Designing a nanobody against a Bacillaceae HIT family protein

The target was a histidine triad (HIT) family protein from Bacillaceae: MNNSCIFCSVTKGDIPSNTIMENDWTKSFLDIRPINPGHTLVIPKMHVNSIHDLNEENYLRLMESVRQISSILHEKFTPRKVGIAIAGFDIEHLHIHVVPMYRYHDITSEKYLTGTILEADPNSLKEIEEFIKSE

The starting nanobody, numbered sequentially along its chain, was: QVQLVESGGGLVQPGGSLRLSCAASGFPVIVPDMYWVRQAPGKGPEWLSHMNFFTSSKKYTDSVKGRFTISRDNAKNTLYLQMNSLKPDDTAVYYCVADGIYDDDPDYWGQGTQVTVSS

Backbone model:
Amino acid sequence: MNNSCIFCSVTKGDIPSNTIMENDWTKSFLDIRPINPGHTLVIPKMHVNSIHDLNEENYLRLMESVRQISSILHEKFTPRKVGIAIAGFDIEHLHIHVVPMYRYHDITSEKYLTGTILEADPNSLKEIEEFIKSE
Amino acid sequence: QVQLVESGGGLVQPGGSLRLSCAASGFPVIVPDMYWVRQAPGKGPEWLSHMNFFTSSKKYTDSVKGRFTISRDNAKNTLYLQMNSLKPDDTAVYYCVADGIYDDDPDYWGQGTQVTVSS
């Protein structure tokens, strides 16, 4: 557990999040700069920087959470495809983007690549969280 | 199927007020960007106002700033346009518009509601 890491603080509950799914090994929560409704980050609770730093068991645990989130987002948002990416350098805690895609370039858009996606209103994120959790 | 249905138009005297509604249905997701557009006889469309769901930002063209207010009720999936201090030049068909969702989708337009401002 790294006290200076924002995502470690999220897994401890010290920083609030719009949590979609959590188990003993991973936490999945809405990105505050979403590309599309339902844009979710899936992170291991252990502090590692890169996917190759995980042993096989922890890799499989993380990727199973990714698969489950992908299934939830597909059902709730009816995207053309669920995009999956590992790309960010700004936080040195492994995080996997899981994104409902409607347009071909949603996860490669200029806004996403240049970091100009605006921070979402907390109430809008809460509405998305509630929608995902609804029957 | 996706539908946008406007209502609340009518005949009003100059200086009066109207509230337009746009009921949205059939969208697979919460629609992020919605607009009000009007078209007066013999003129091209004028894009009046825009609201983004994620940022809650609201934007207006200069001709309506201070007189018109866009808002939405997410529980009812309804967009509103409160129109105050109406002028004869505001006479037009008013449309609710949502951005196309998928690649190659055109924007979605309602059928329009007539607003007539006359003394």

All structures and effects described here came from computation, and none was measured in an experiment.

The first round made the swap T55I in CDR2, which was predicted to weaken binding. Thr55 had rested against the target's Leu118. Isoleucine might seem a natural partner for leucine, but the variant could not be placed reliably on the target, so the cause was unclear. The starting sequence remained the working design.

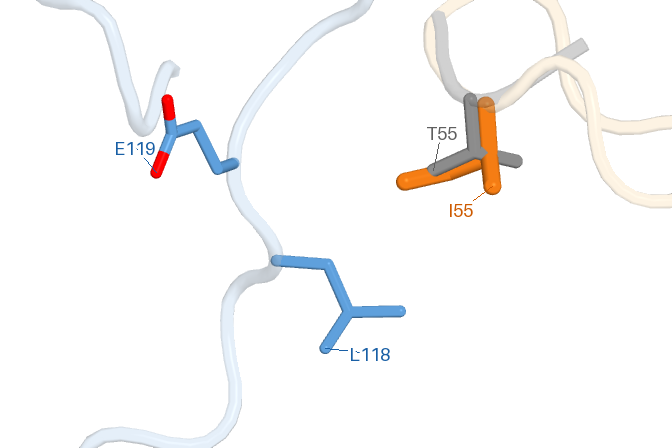
T55I is shown near the target's Leu118 and Glu119, with the old side chain gray, the new one orange and target residues blue. The close-ups each come from a single predicted structure, whose polar contacts are dashed; the text counts only contacts that most of the models share.

V29W/Y102D, spanning CDR1 and CDR3, was expected to reduce affinity. Val29 had touched the target's Phe77 and Tyr102. The binder's own Tyr102 had lain against the target's Tyr102 and hydrogen-bonded to its Thr78 backbone. No dependable complex emerged, and neither swap could be blamed alone.

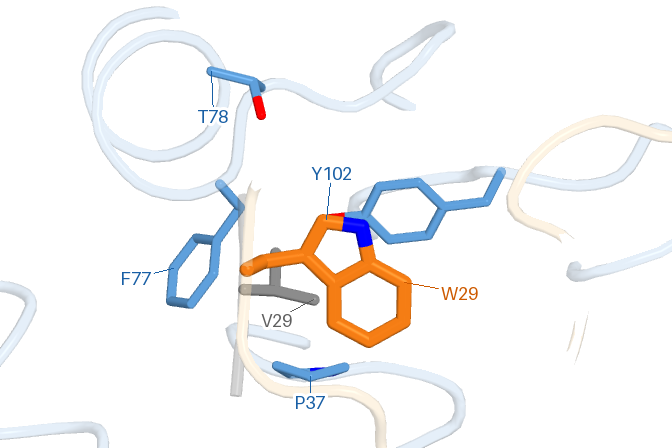
V29W is shown with the target's Pro37, Phe77, Thr78 and Tyr102.

Y102E left predicted binding about unchanged and was not adopted. Glutamate gave up the hydrogen bond to the target's Thr78, but still touched its Tyr102 and formed a salt bridge with its Arg80. The new charge pair may have offset what was lost.

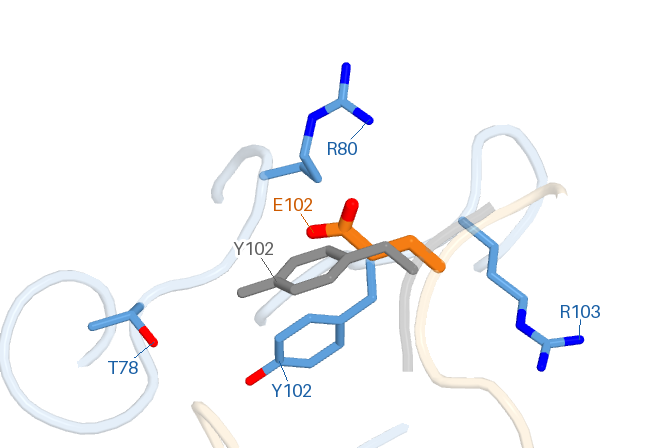
Y102E is shown with the target's Thr78, Arg80, Tyr102 and Arg103.

With Y102I, the nanobody was expected to be a much weaker binder. Its binding mode was uncertain. Short, branched isoleucine offers neither tyrosine's flat ring nor glutamate's charge, so it may have had no good way to engage the target's Tyr102 and Arg80.

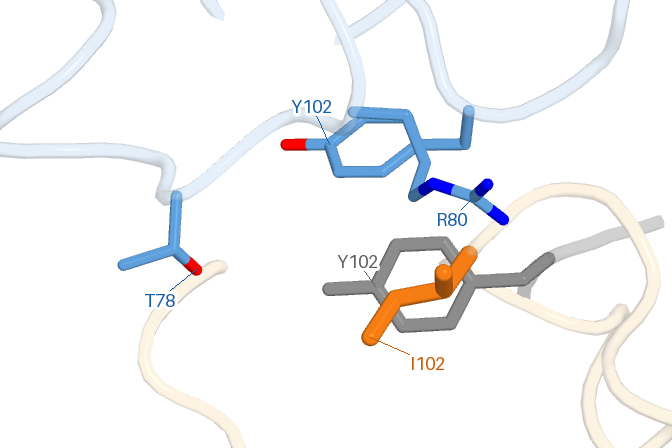
Y102I is shown with the target's Thr78, Arg80 and Tyr102.

F53I, in CDR2, was inferior by the score. Phe53 had lain along the target helix bearing Ser124, Glu127 and Ile128, with a hydrogen bond from its backbone to Ser124. The variant gave no trustworthy structure, but keeping the side chain hydrophobic was apparently not enough.

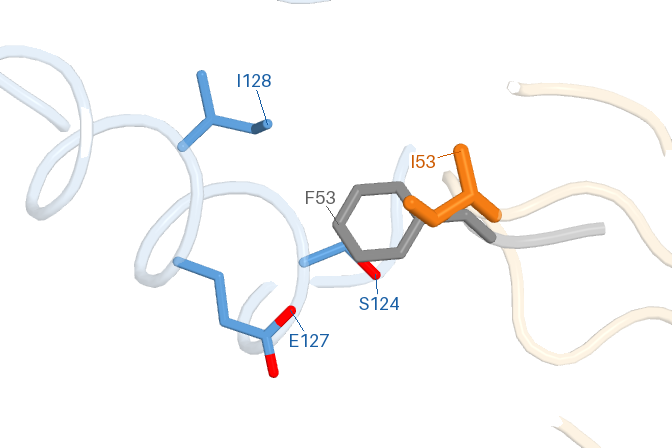
F53I is shown with the target's Ser124, Glu127 and Ile128.

S57N/I101Y was predicted to weaken binding. Ser57 in CDR2 had made no lasting contact, whereas Ile101 in CDR3 had touched the target's Tyr102. The new complex was too uncertain to interpret, and the working design stayed as it was.

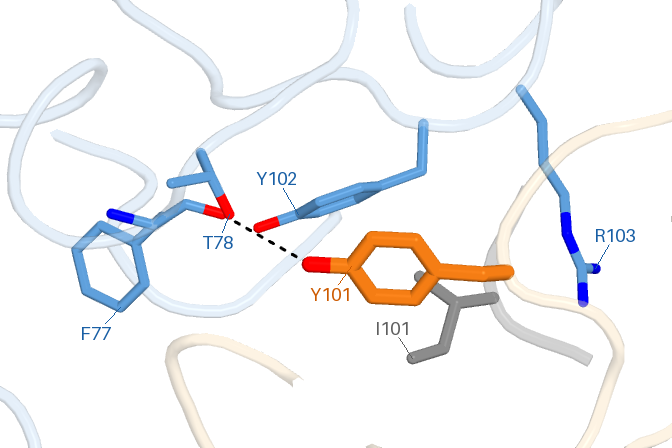
I101Y is shown with the target's Phe77, Thr78, Tyr102 and Arg103.

P28R, in CDR1, was expected to enhance affinity and entered the working design. Proline had only grazed the target's Phe77 and Thr78, while arginine lay against Phe77 and Phe131. Its long chain and flat, charged tip suit aromatic rings, which may explain part of the gain. The nanobody also shifted, bringing its Ile30 onto the target's Phe77, Glu127 and Ile128. In exchange, the binder's Val29 left the target's Tyr102, and its Phe54 left Asn36 and Pro37.

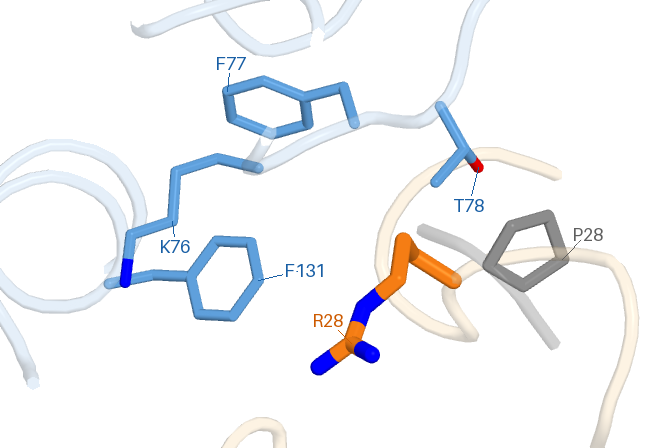
P28R is shown with the target's Lys76, Phe77, Thr78 and Phe131.

Next door, F27K was predicted to weaken binding greatly. Phe27 had hardly reached the target's Thr78, and lysine found no stable partner. Yet the binder's Arg28 and Ile30 both lost the target's Phe77, and Ile30 also lost Glu127. Ile30 and Phe54 gained contacts around the target's Pro37 instead. Phe27 may therefore have worked indirectly, by supporting the shape of CDR1.

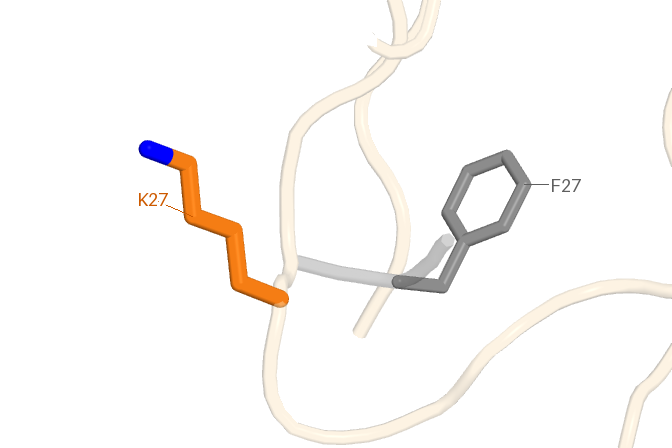
F27K is shown with the old binder laid onto the new pose and no target residue close enough to draw.

F27W/R28L was far inferior by the score. Tryptophan made no persistent target contact, and leucine merely brushed the target's Phe131 where arginine had engaged both phenylalanines. The nanobody moved, taking its Ile30 off the target's Glu127 and Ile128 and its Val31 off Tyr102. New contacts from the binder's Val29 and Phe54 apparently did not compensate. Either swap could have been responsible, and both were dropped.

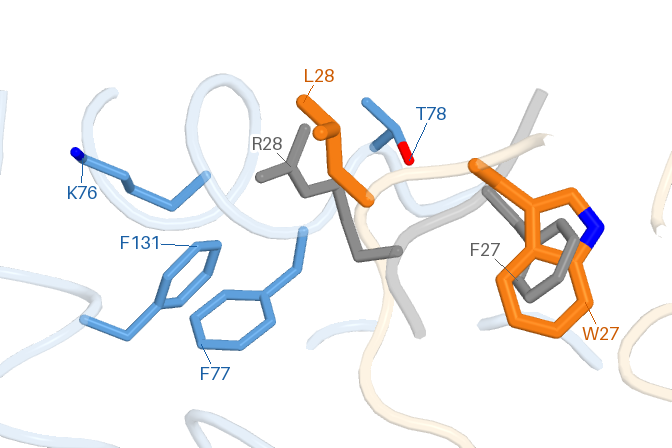
F27W and R28L are shown with the target's Lys76, Phe77, Thr78 and Phe131.

I101L/Y102F was expected to give a stronger binder, and both swaps were carried forward. Ile101 had by then only skimmed the target's Tyr102 and Arg103, whereas leucine settled against that tyrosine. Phenylalanine kept the contacts that the binder's Tyr102 now made with the target's Arg80 and Tyr102, suggesting that the hydroxyl was dispensable. Closer packing by leucine was a plausible source of the gain, though it was never tested alone.

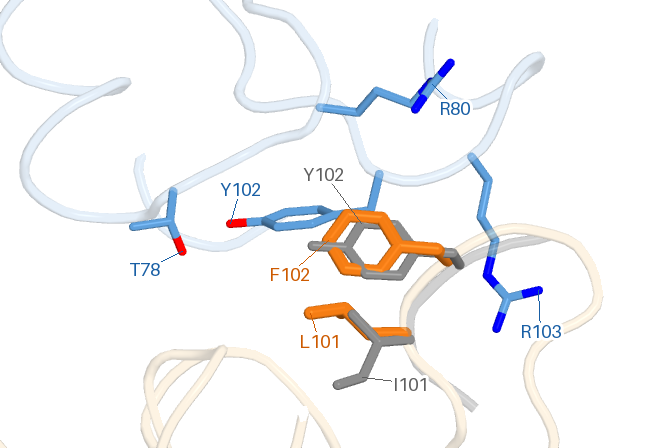
I101L and Y102F are shown with the target's Thr78, Arg80, Tyr102 and Arg103.

R28N/S57H was expected to reduce affinity. Asparagine hydrogen-bonded to the backbone of the target's Lys76 and still touched Phe131, but lost Phe77. Histidine, like serine before it, made no sustained contact. The loss of Phe77 seemed the likelier cause, although the pairing left this unproven.

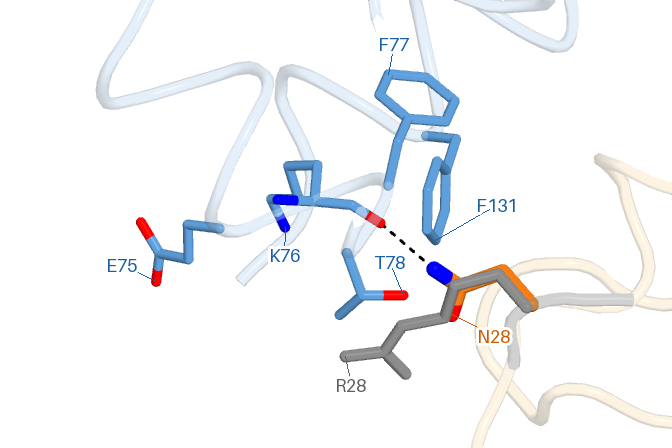
R28N is shown with the target's Glu75, Lys76, Phe77, Thr78 and Phe131.

F53Y/F102L was inferior by the score. In the working design, Phe53 now sat on the target's Pro34, Asn36 and Pro37. Tyrosine kept these, reached Ile128 and hydrogen-bonded through its backbone to Ser124. Leu102, however, held the target's Arg80 without its Tyr102. The binder's Leu101 also lost that tyrosine, Asp103 lost its hydrogen bond to the target's Tyr104, and Phe54 left Ala120. The loosening of CDR3 may have outweighed the added contacts, but the swaps were not separated.

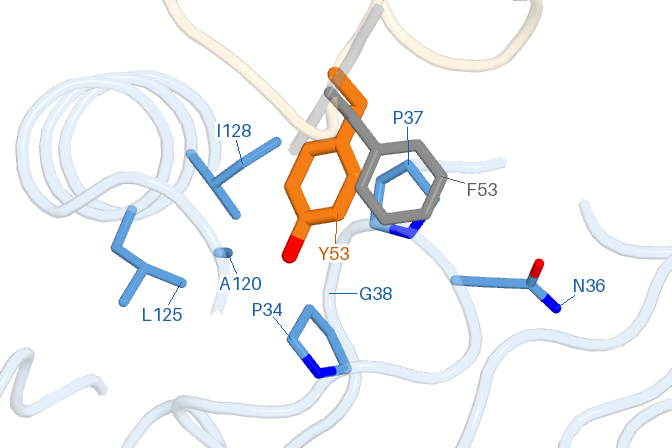
F53Y is shown with the target's Pro34, Asn36, Pro37, Gly38, Ala120, Leu125 and Ile128.

D103V, in CDR3, was predicted to weaken binding. Aspartate had lain against the target's Arg103 and hydrogen-bonded to the backbone of its Tyr104. Valine kept the arginine contact, but its side chain cannot form hydrogen bonds, and the link to Tyr104 vanished. The binder's Leu101 also slipped off the target's Tyr102.

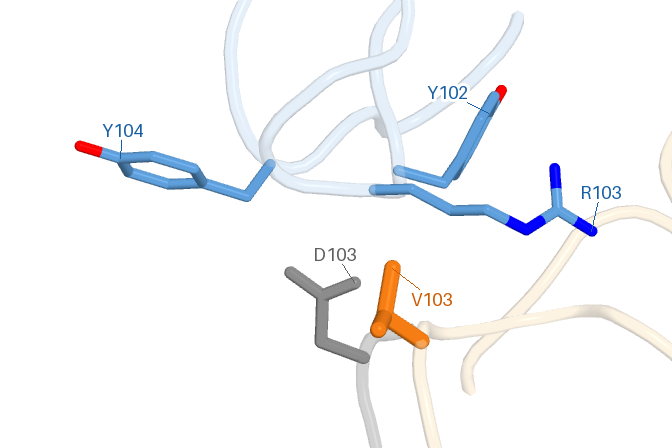
D103V is shown with the target's Tyr102, Arg103 and Tyr104.

D103S was expected to make a weaker binder. Serine only brushed the target's Tyr102 and Arg103 and, although polar, did not preserve the bond to Tyr104. Together with valine, this suggested that the carboxylate mattered, as a hydrogen-bond acceptor and perhaps as a negative charge beside arginine. Asp103 was retained.

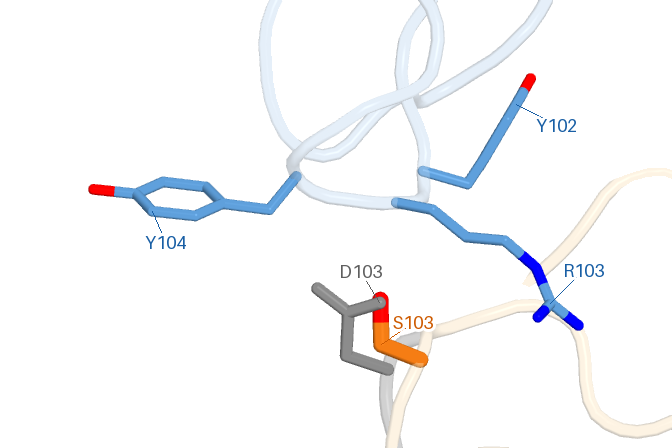
D103S is shown with the target's Tyr102, Arg103 and Tyr104.

F53K was predicted to strengthen binding and joined the working design. Lysine kept only the target's Pro37 from the phenylalanine's contacts, and its backbone hydrogen-bonded to Ser124, while the binder's Ser56 lost such a bond. The neighboring Phe54 regained the target's Asn36 and Pro37, and the binder's Val31 moved from Pro37 to Phe77. No salt bridge from lysine appeared, so the benefit may have come from a slender, flexible chain letting its neighbors settle.

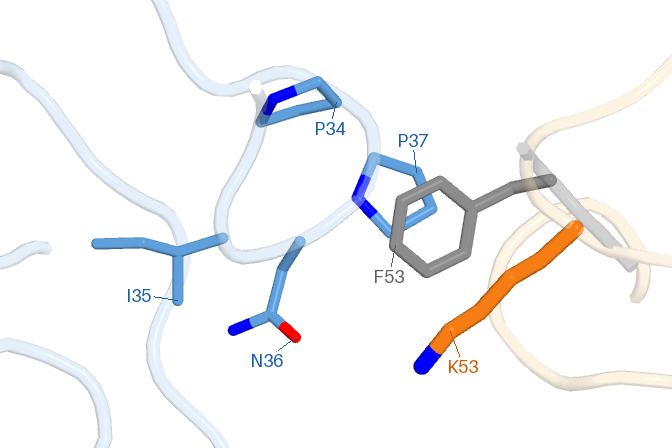
F53K is shown with the target's Pro34, Ile35, Asn36 and Pro37.

T55I, tried again on this background, was expected to enhance affinity and was kept. Threonine had lightly touched the target's Asp121 and Ser124, and isoleucine added only a glancing contact with Glu119. These contacts did not explain the gain. The same swap had been unfavorable when position 55 faced the target's Leu118, so its effect depended on the rest of the design.

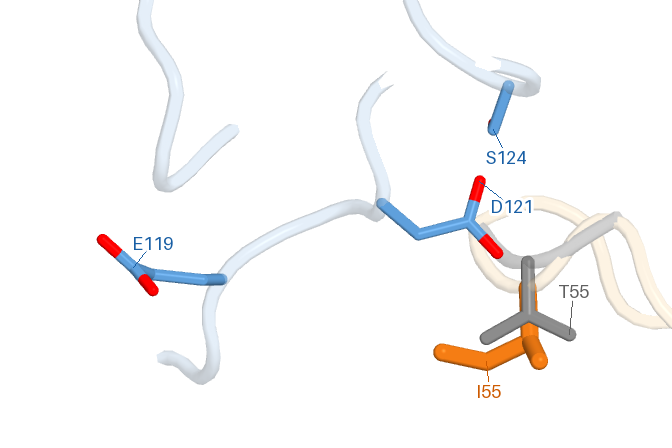
T55I is shown with the target's Glu119, Asp121 and Ser124.

The best design overall carried P28R/F53K/T55I/I101L/Y102F. It was far superior to the start by the score, and its interface was predicted with confidence. Its sequence was: QVQLVESGGGLVQPGGSLRLSCAASGFRVIVPDMYWVRQAPGKGPEWLSHMNKFISSKKYTDSVKGRFTISRDNAKNTLYLQMNSLKPDDTAVYYCVADGLFDDDPDYWGQGTQVTVSS

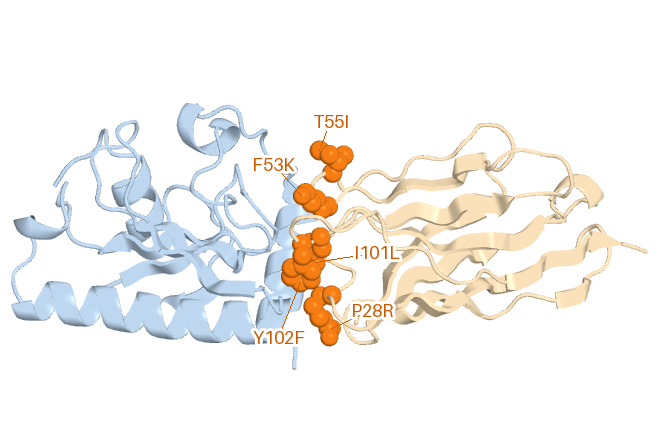
The whole final complex is shown with the target pale blue, the binder pale orange and the side chains that differ from the start as orange spheres.

For this target, the predictions favored covering Phe77 and Phe131 with a long arginine at binder position 28 and a hydrophobic Ile30, with Val31 spanning the target's Phe77 and Tyr102. In CDR2 they favored flexible Lys53 beside aromatic Phe54, which covered the target's Pro34, Asn36, Pro37 and Ala120. Isoleucine at 55 helped only in the later background. Polar anchors came from the binder's Phe54 backbone and Ser56 to the target's Asp121, and from framework Arg72 and Asn74 to its Glu127, though these positions were never varied.

In CDR3, the predictions favored Leu101 with an aromatic ring at 102, facing the target's Tyr102 and Arg80, although glutamate had matched tyrosine early on. They also favored Asp103 against the target's Arg103 and Tyr104 backbone. They argued against isoleucine at 53 or 102 on the starting background, against replacing the carboxylate at 103, and, less certainly, against shortening residue 28. They also discouraged disturbing Phe27, which seemed to matter despite hardly touching the target.